Fitting a nanobody to Salmolysin

The helical surface of Salmolysin, from the Rhizobium/Agrobacterium group, mixes oily side chains with acidic and basic ones. A binder has to cover the oily parts while compensating any charged group it takes away from water. Here a nanobody meets that problem through replacements, each made on the best design so far, called the parent. All effects described come from computed structures evaluated at the interface, not from measurements.

Target sequence: MDSGAYLASQLAKGFARSLQQRAARLGFSPGQFPVLLELWAEDGLTQKQLLARVDIEQATMANTLARMARDGLIDRRPHPSDKRAQLIFLTDKAKGMEDDAIEAAREADLALFQGFKSFERELTLEYIRRLLDNAKKL

Starting nanobody: QVQLVESGGGLVQPGGRLRLSCAASGFTFSKYNMQWYRQSPGTERELVAAIDAEEDEADYGDSVKGRFTISRDNAKTTVYLEMNSLKPEDTATYYCSATLLAWQYWGRGTQVTVSS

Computed backbone of the complex, before any changes:
Amino acid sequence: MDSGAYLASQLAKGFARSLQQRAARLGFSPGQFPVLLELWAEDGLTQKQLLARVDIEQATMANTLARMARDGLIDRRPHPSDKRAQLIFLTDKAKGMEDDAIEAAREADLALFQGFKSFERELTLEYIRRLLDNAKKL
Amino acid sequence: QVQLVESGGGLVQPGGRLRLSCAASGFTFSKYNMQWYRQSPGTERELVAAIDAEEDEADYGDSVKGRFTISRDNAKTTVYLEMNSLKPEDTATYYCSATLLAWQYWGRGTQVTVSS
Repeated sequence: MDSGAYLASQLAKGFARSLQQRAARLGFSPGQFPVLLELWAEDGLTQKQLLARVDIEQATMANTLARMARDGLIDRRPHPSDKRAQLIFLTDKAKGMEDDAIEAAREADLALFQGFKSFERELTLEYIRRLLDNAKKL
Repeated sequence: QVQLVESGGGLVQPGGRLRLSCAASGFTFSKYNMQWYRQSPGTERELVAAIDAEEDEADYGDSVKGRFTISRDNAKTTVYLEMNSLKPEDTATYYCSATLLAWQYWGRGTQVTVSS
């Protein structure tokens, strides 16, 4: 049985395991990393803007943000022009860990690509991106 | 704001050479892996060459190996593609790409046409 879905599921678990130990030492969890990535690129986003960029369920995002707030990684501030919205900002703690966290994530990825040449690794990622693009069309 | 701007494309005869440049801004260039892709109308884009961040390890697709050289200059935040012994099948729009984890950025492309 050919099982792209099974292999992809197992691969995702592998990447998460590889990141888990490194992330724990730095003070975040693998599930929080996609949100951190978006906020390091552009701080002061609403939950709606984060949902548009991170493909997860709304309830999962809400729980993730609540945990990040408890972990001292984010703060919420009132939106300057929309009373119904709050802006999500990184704390100094989360800003301070950016370089180390990105390096840890890079090392975690490379552990799964052991034995690949750089072109082979990038081509693998390119094919995965094409699969993800096709998935968005469904 | 991230920008990647390719230049150096043009019309060249078979056997000729060109040097492409990709000027980058808006991100910490030295942390990103850089790539050149190419695409002809009606085909999927093709990864041509890749160069790793900090260690400058480079590797190439089989169709260009030995003819093309990728390099980077972190001080100028620029990636280069030296193209030698150009063939008509190298005709394409060439795009630079920058990757770090989930982030990937693309330039607008520069046209390379190899024709007698």

Numbering runs sequentially along each chain and follows no antibody scheme. Every replacement is in the nanobody, whose binding loops are CDR1, CDR2 and CDR3.

Problem: D59 in CDR2 rests on target F119, and Q104 in CDR3 hydrogen-bonds to target R129. What do D59W and Q104D do together?

Solution: The calculation strongly disfavors them. It cannot place this design reliably on the target, so there are no contacts to explain why.

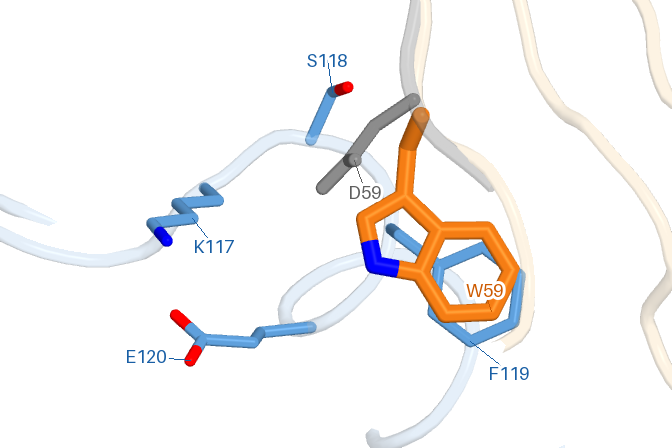
D59W overlaid on the parent's pose near target S118 and F119, with the old side chain gray, the new one orange and target residues blue. The close-ups each come from a single predicted structure, whose polar contacts are dashed; only those that persist from model to model count as bonds in the text.

Problem: W103 in CDR3 lies against target L37, A41 and I102. How does W103Y compare?

Solution: Predicted binding is essentially unchanged, and the parent stays. Tyrosine only grazes those residues and target W40, suggesting that tryptophan's closer packing adds little here.

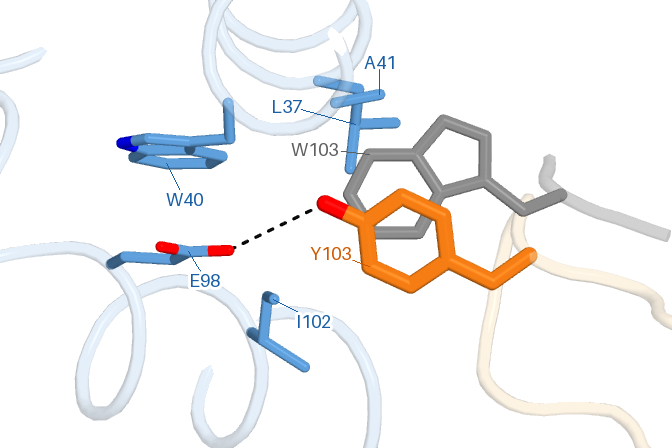
W103Y beside target L37, W40, A41 and I102.

Problem: K31 in CDR1 brushes target D99, while T99 in CDR3 brushes target E122 and R129. What follows from K31S and T99V?

Solution: Predicted binding is much weaker. S31 makes a backbone hydrogen bond with target R106, and V99 remains peripheral. Binder D52 gains a hydrogen bond to target S118 but approaches target E122, so repulsion between acids may contribute.

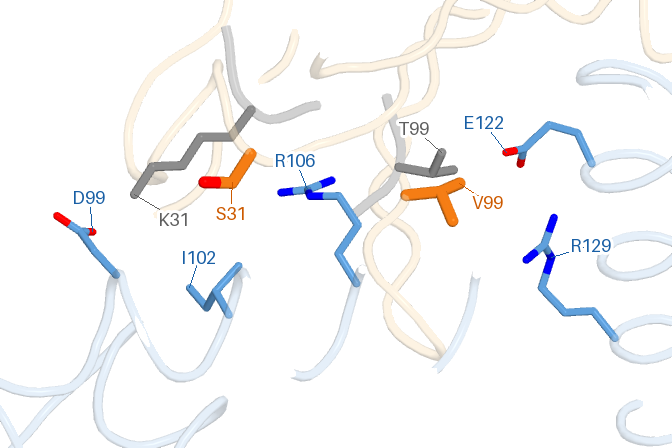
K31S and T99V with target D99, R106, E122 and R129.

Problem: A50 and E57 in CDR2 each make slight contact with target S118. What happens with A50M and E57S?

Solution: Predicted affinity increases, and this design becomes the parent. M50 settles against target S118 and F119, S57 stays marginal, and binder D59 gains a hydrogen bond to the target's F119 backbone. Methionine may fill spare space, though the two replacements are not tested separately.

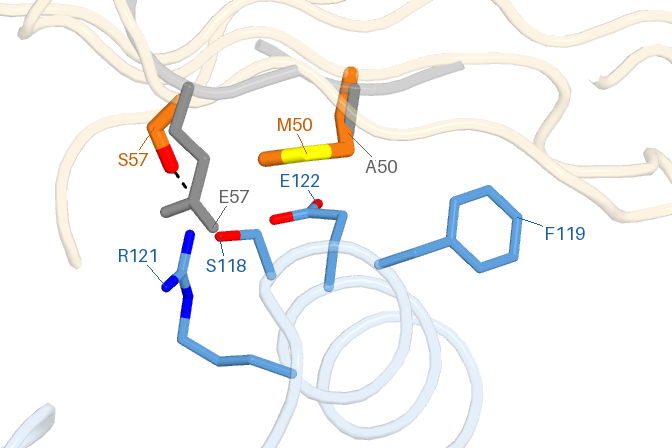
A50M and E57S near target S118 and F119.

Problem: Binder K31 now forms a salt bridge with target D99, and Q104 still bonds to target R129. How do K31D and Q104Y fare?

Solution: The design ranks lower. D31 merely skims target R106, Y104 touches target R129 without a hydrogen bond, and the binder's framework Y37 switches its bond from target E126 to E122. Lost polar pairings are a plausible cause.

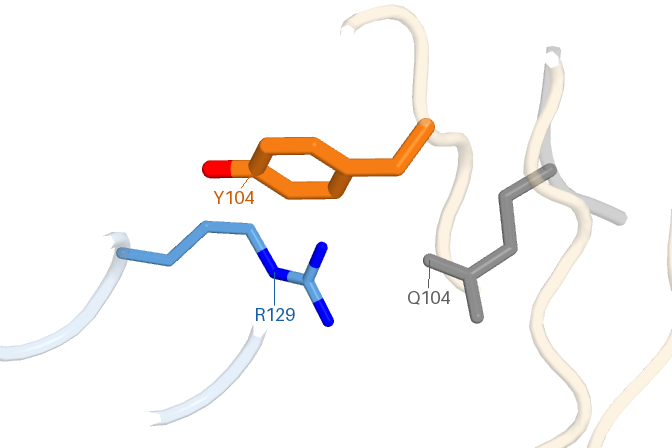
Q104Y beside target R129.

Problem: A102 in CDR3 has no consistent contact with the target. Does A102H make a difference?

Solution: The ranking hardly moves, so the parent is retained. Histidine reaches target L37, but that contact apparently offers no net benefit.

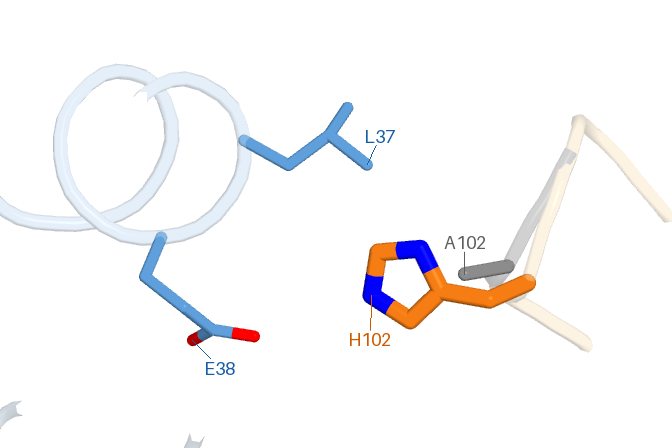
A102H near target L37 and E38.

Problem: A53 in CDR2 grazes target R106, and binder T99 lightly touches target E122 and R129. What about A53Y with T99K?

Solution: Predicted affinity decreases sharply. Y53 hydrogen-bonds to target E103, and K99 pairs with target E122 but sits near the positive R129. Binder Y37 and D52 lose their links to target E126 and R121, respectively, which may outweigh the gains.

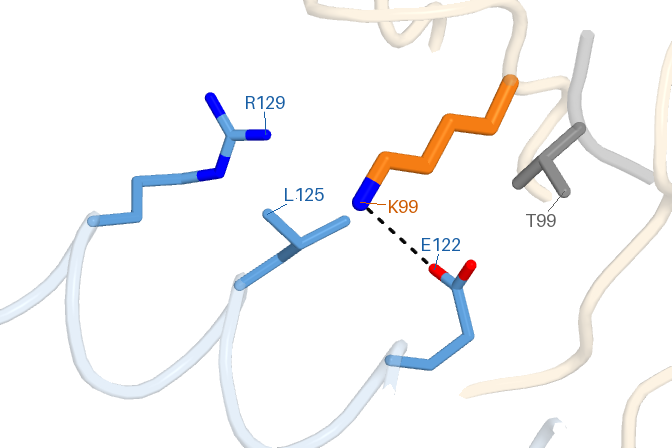
T99K among target E122, L125 and R129.

Problem: Binder W103 leans on target L37 and A41. What is the effect of W103F?

Solution: Predicted binding is about the same, and the parent stands. Phenylalanine keeps the contact with target L37, so a smaller ring seems sufficient in this setting.

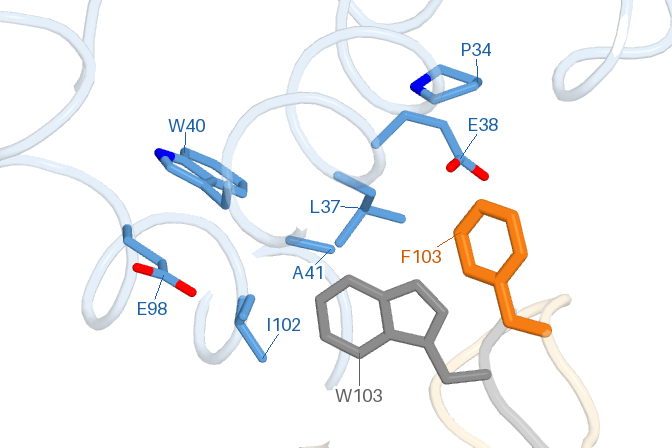
W103F with target L37, E38 and A41.

Problem: Q35 in CDR1 lies against target E122, and binder D59 both touches target F119 and bonds to its backbone. Where do Q35L and D59Y lead?

Solution: Predicted binding is greatly reduced. L35 scarcely reaches target E122, Y59 meets target F119 without the hydrogen bond, and binder D52 loses its bridge to target R121. These less polar side chains probably suit the charged neighborhood poorly.

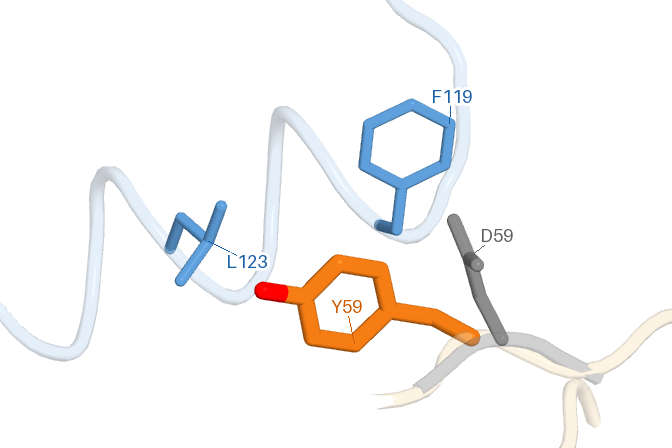
D59Y near target F119 and L123, with the parent overlaid on the new pose.

Problem: Binder K31 pairs with the acidic target D99. Does K31R change anything?

Solution: The design ranks about level with the parent and is not adopted. Arginine makes the same salt bridge, suggesting that either positive side chain serves.

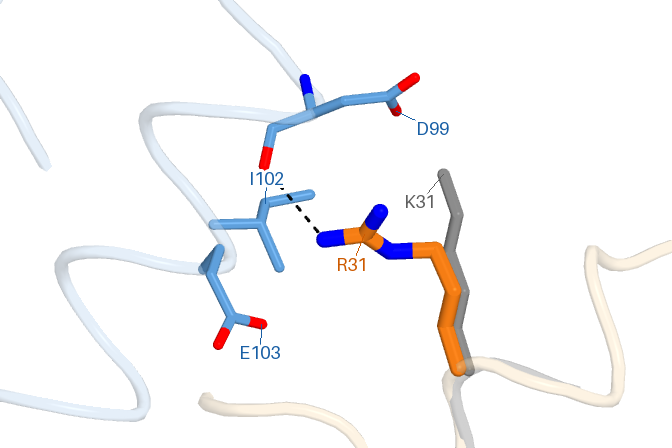
K31R beside target D99, I102 and E103.

Problem: Binder Q35 contacts target E122, and binder W103 contacts target L37 and A41. How does Q35Y combine with W103F?

Solution: The pair is disfavored by the calculation. Y35 hydrogen-bonds to target E122 and F103 adds target E38 to its contacts, but binder M50 leaves target F119. Since W103F alone is neutral, the bulkier residue at 35 is the likelier cause.

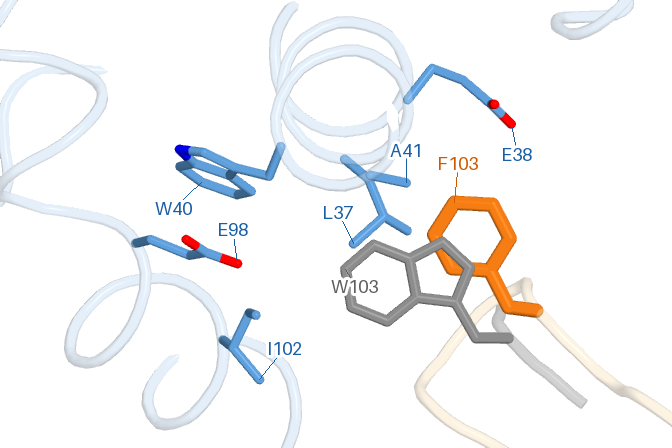
W103F among target L37, E38, W40 and A41.

Problem: L100 in CDR3 sits against target I102 and R106. What does the isomeric replacement L100I do?

Solution: The design ranks far lower. I100 has no stable target contact, and binder Y37 and D52 lose their bonds to target E126 and R121. Isoleucine branches closer to the backbone, which may reshape the loop and shift the wider interface.

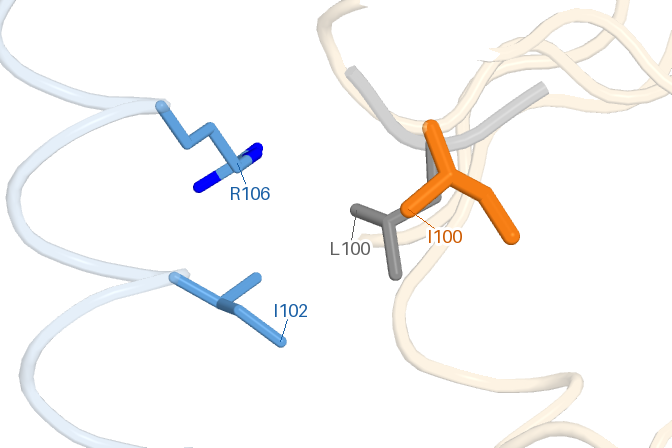
L100I near target I102 and R106.

Problem: L101 in CDR3 touches target F33, I102, A105 and R106, while binder W103 covers target L37 and A41. What comes of L101F with W103F?

Solution: Predicted binding is stronger, and both replacements enter the parent. F101 keeps leucine's contacts and adds target L37, while F103 meets target L37, E38 and A41. W103F alone is neutral, which points to fuller coverage of this oily patch by F101, perhaps helped by its smaller neighbor.

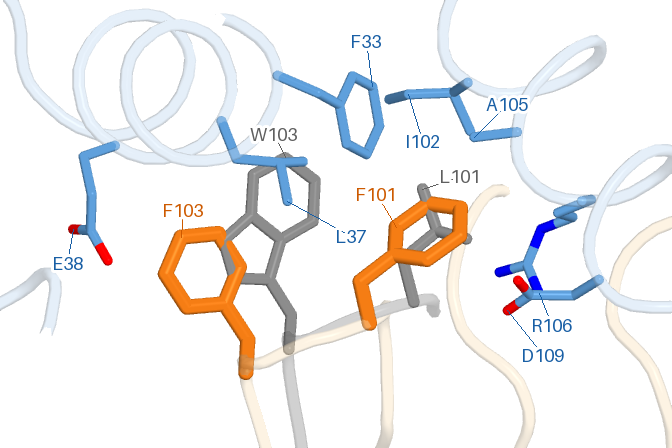
L101F and W103F with target F33, L37, E38, I102 and A105.

Problem: D52 in CDR2 forms a salt bridge with target R121, and binder Q104 hydrogen-bonds to target R129. How do D52Y and Q104D perform?

Solution: Predicted affinity decreases steeply. D104 gains a salt bridge to target R129, but Y52 trades its bridge for contact with target S118, and binder K31 loses bridges to target E98 and D99. The new pairings seem unable to repay those losses.

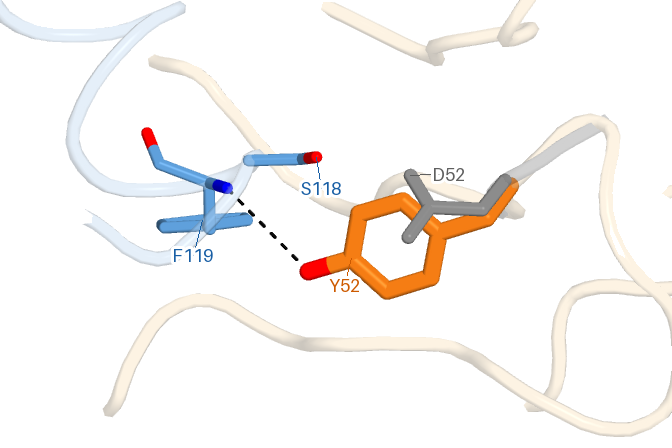
D52Y near target S118 and F119, with the parent overlaid on the new pose.

Problem: Binder A102, now between two phenylalanines, still lacks a steady target partner. What does A102H do in this parent?

Solution: Predicted binding is improved, and the replacement is carried forward. H102 nestles against target P34, L37 and E38 and hydrogen-bonds to E38, while binder E54 gains a bridge to target R106. Its new neighbors probably position histidine better than before.

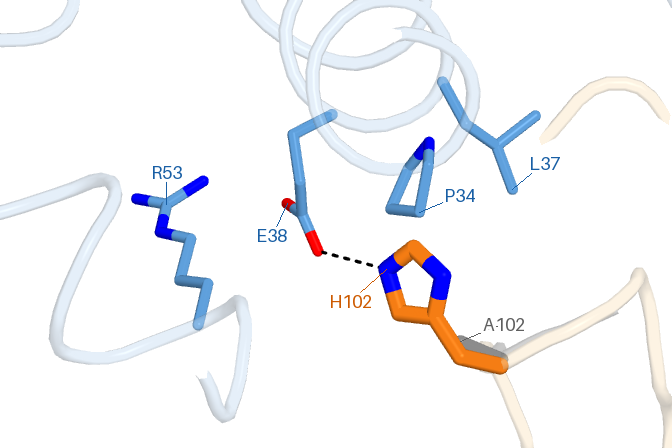
A102H with target P34, L37, E38 and R53.

Problem: Binder F103 rests on target L37, E38 and A41. What happens on restoring tryptophan with F103W?

Solution: Predicted binding is weaker. Tryptophan touches the same residues, but binder E54, D59 and L100 lose interactions with target R106, S118 and L37, respectively. The larger ring, acceptable earlier, may crowd the remodeled loop.

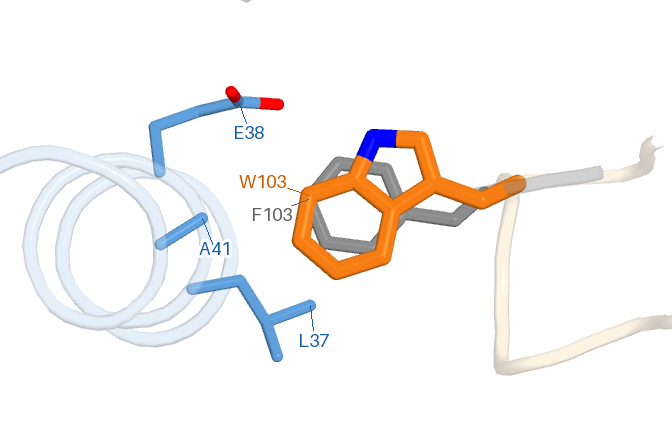
F103W beside target L37, E38 and A41.

Problem: Binder K31 bridges to target E98 and D99, and E54 in CDR2 pairs with target R106 near the acidic E103. What results from K31R and E54Y?

Solution: Predicted affinity is practically unchanged, so the parent remains. R31 keeps both bridges, and Y54 lies against target R106. Removing the glutamate ends both an attraction and a repulsion, which may roughly cancel.

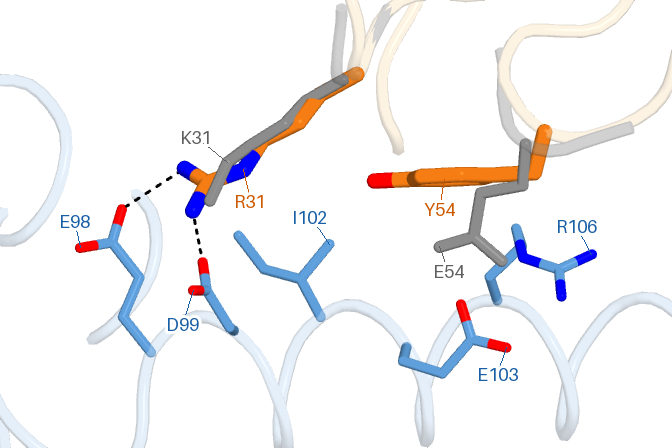
K31R and E54Y with target E98, D99, E103 and R106.

The best design overall carries A50M, E57S, L101F, A102H and W103F. It ranks far higher than the start, and its interface is predicted with confidence.

Final nanobody: QVQLVESGGGLVQPGGRLRLSCAASGFTFSKYNMQWYRQSPGTERELVAMIDAEEDSADYGDSVKGRFTISRDNAKTTVYLEMNSLKPEDTATYYCSATLFHFQYWGRGTQVTVSS

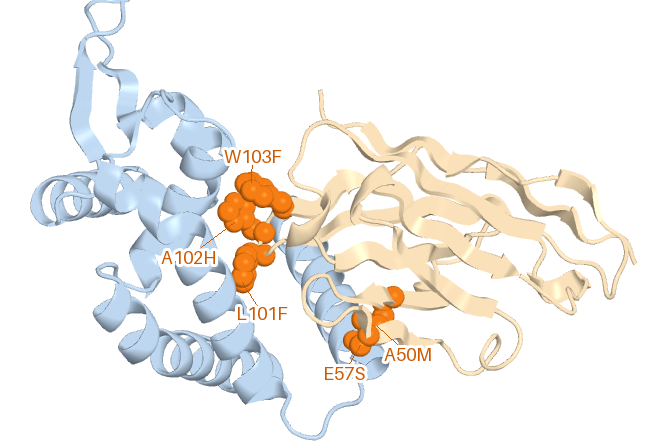
The final complex, with the target pale blue, the binder pale orange and side chains that differ from the start as orange spheres.

So what does this target want? The predictions favor a CDR3 that covers the patch around target F33, L37 and A41, with leucine at binder position 100, phenylalanine at 101 and 103, and histidine at 102 bonding to target E38. These choices appear interdependent, since H102 and F103 show an advantage only in the remodeled loop. At target S118 and F119, the favored arrangement has binder M50, introduced alongside S57, supplying packing and D59 bonding to the backbone.

Around those patches, the predictions favor matched polar partners: a positive side chain at binder position 31 for target E98 and D99, glutamine at 35 for target E122, aspartate at 52 for target R121, and framework Y37 and R45 for target E126. They argue against isoleucine at 100, and every design that replaces binder Q35, D52, D59, T99 or Q104 ranks lower, although always with a second replacement present. Above all, they disfavor gaining a new contact at the expense of the established links to target R121 and E126.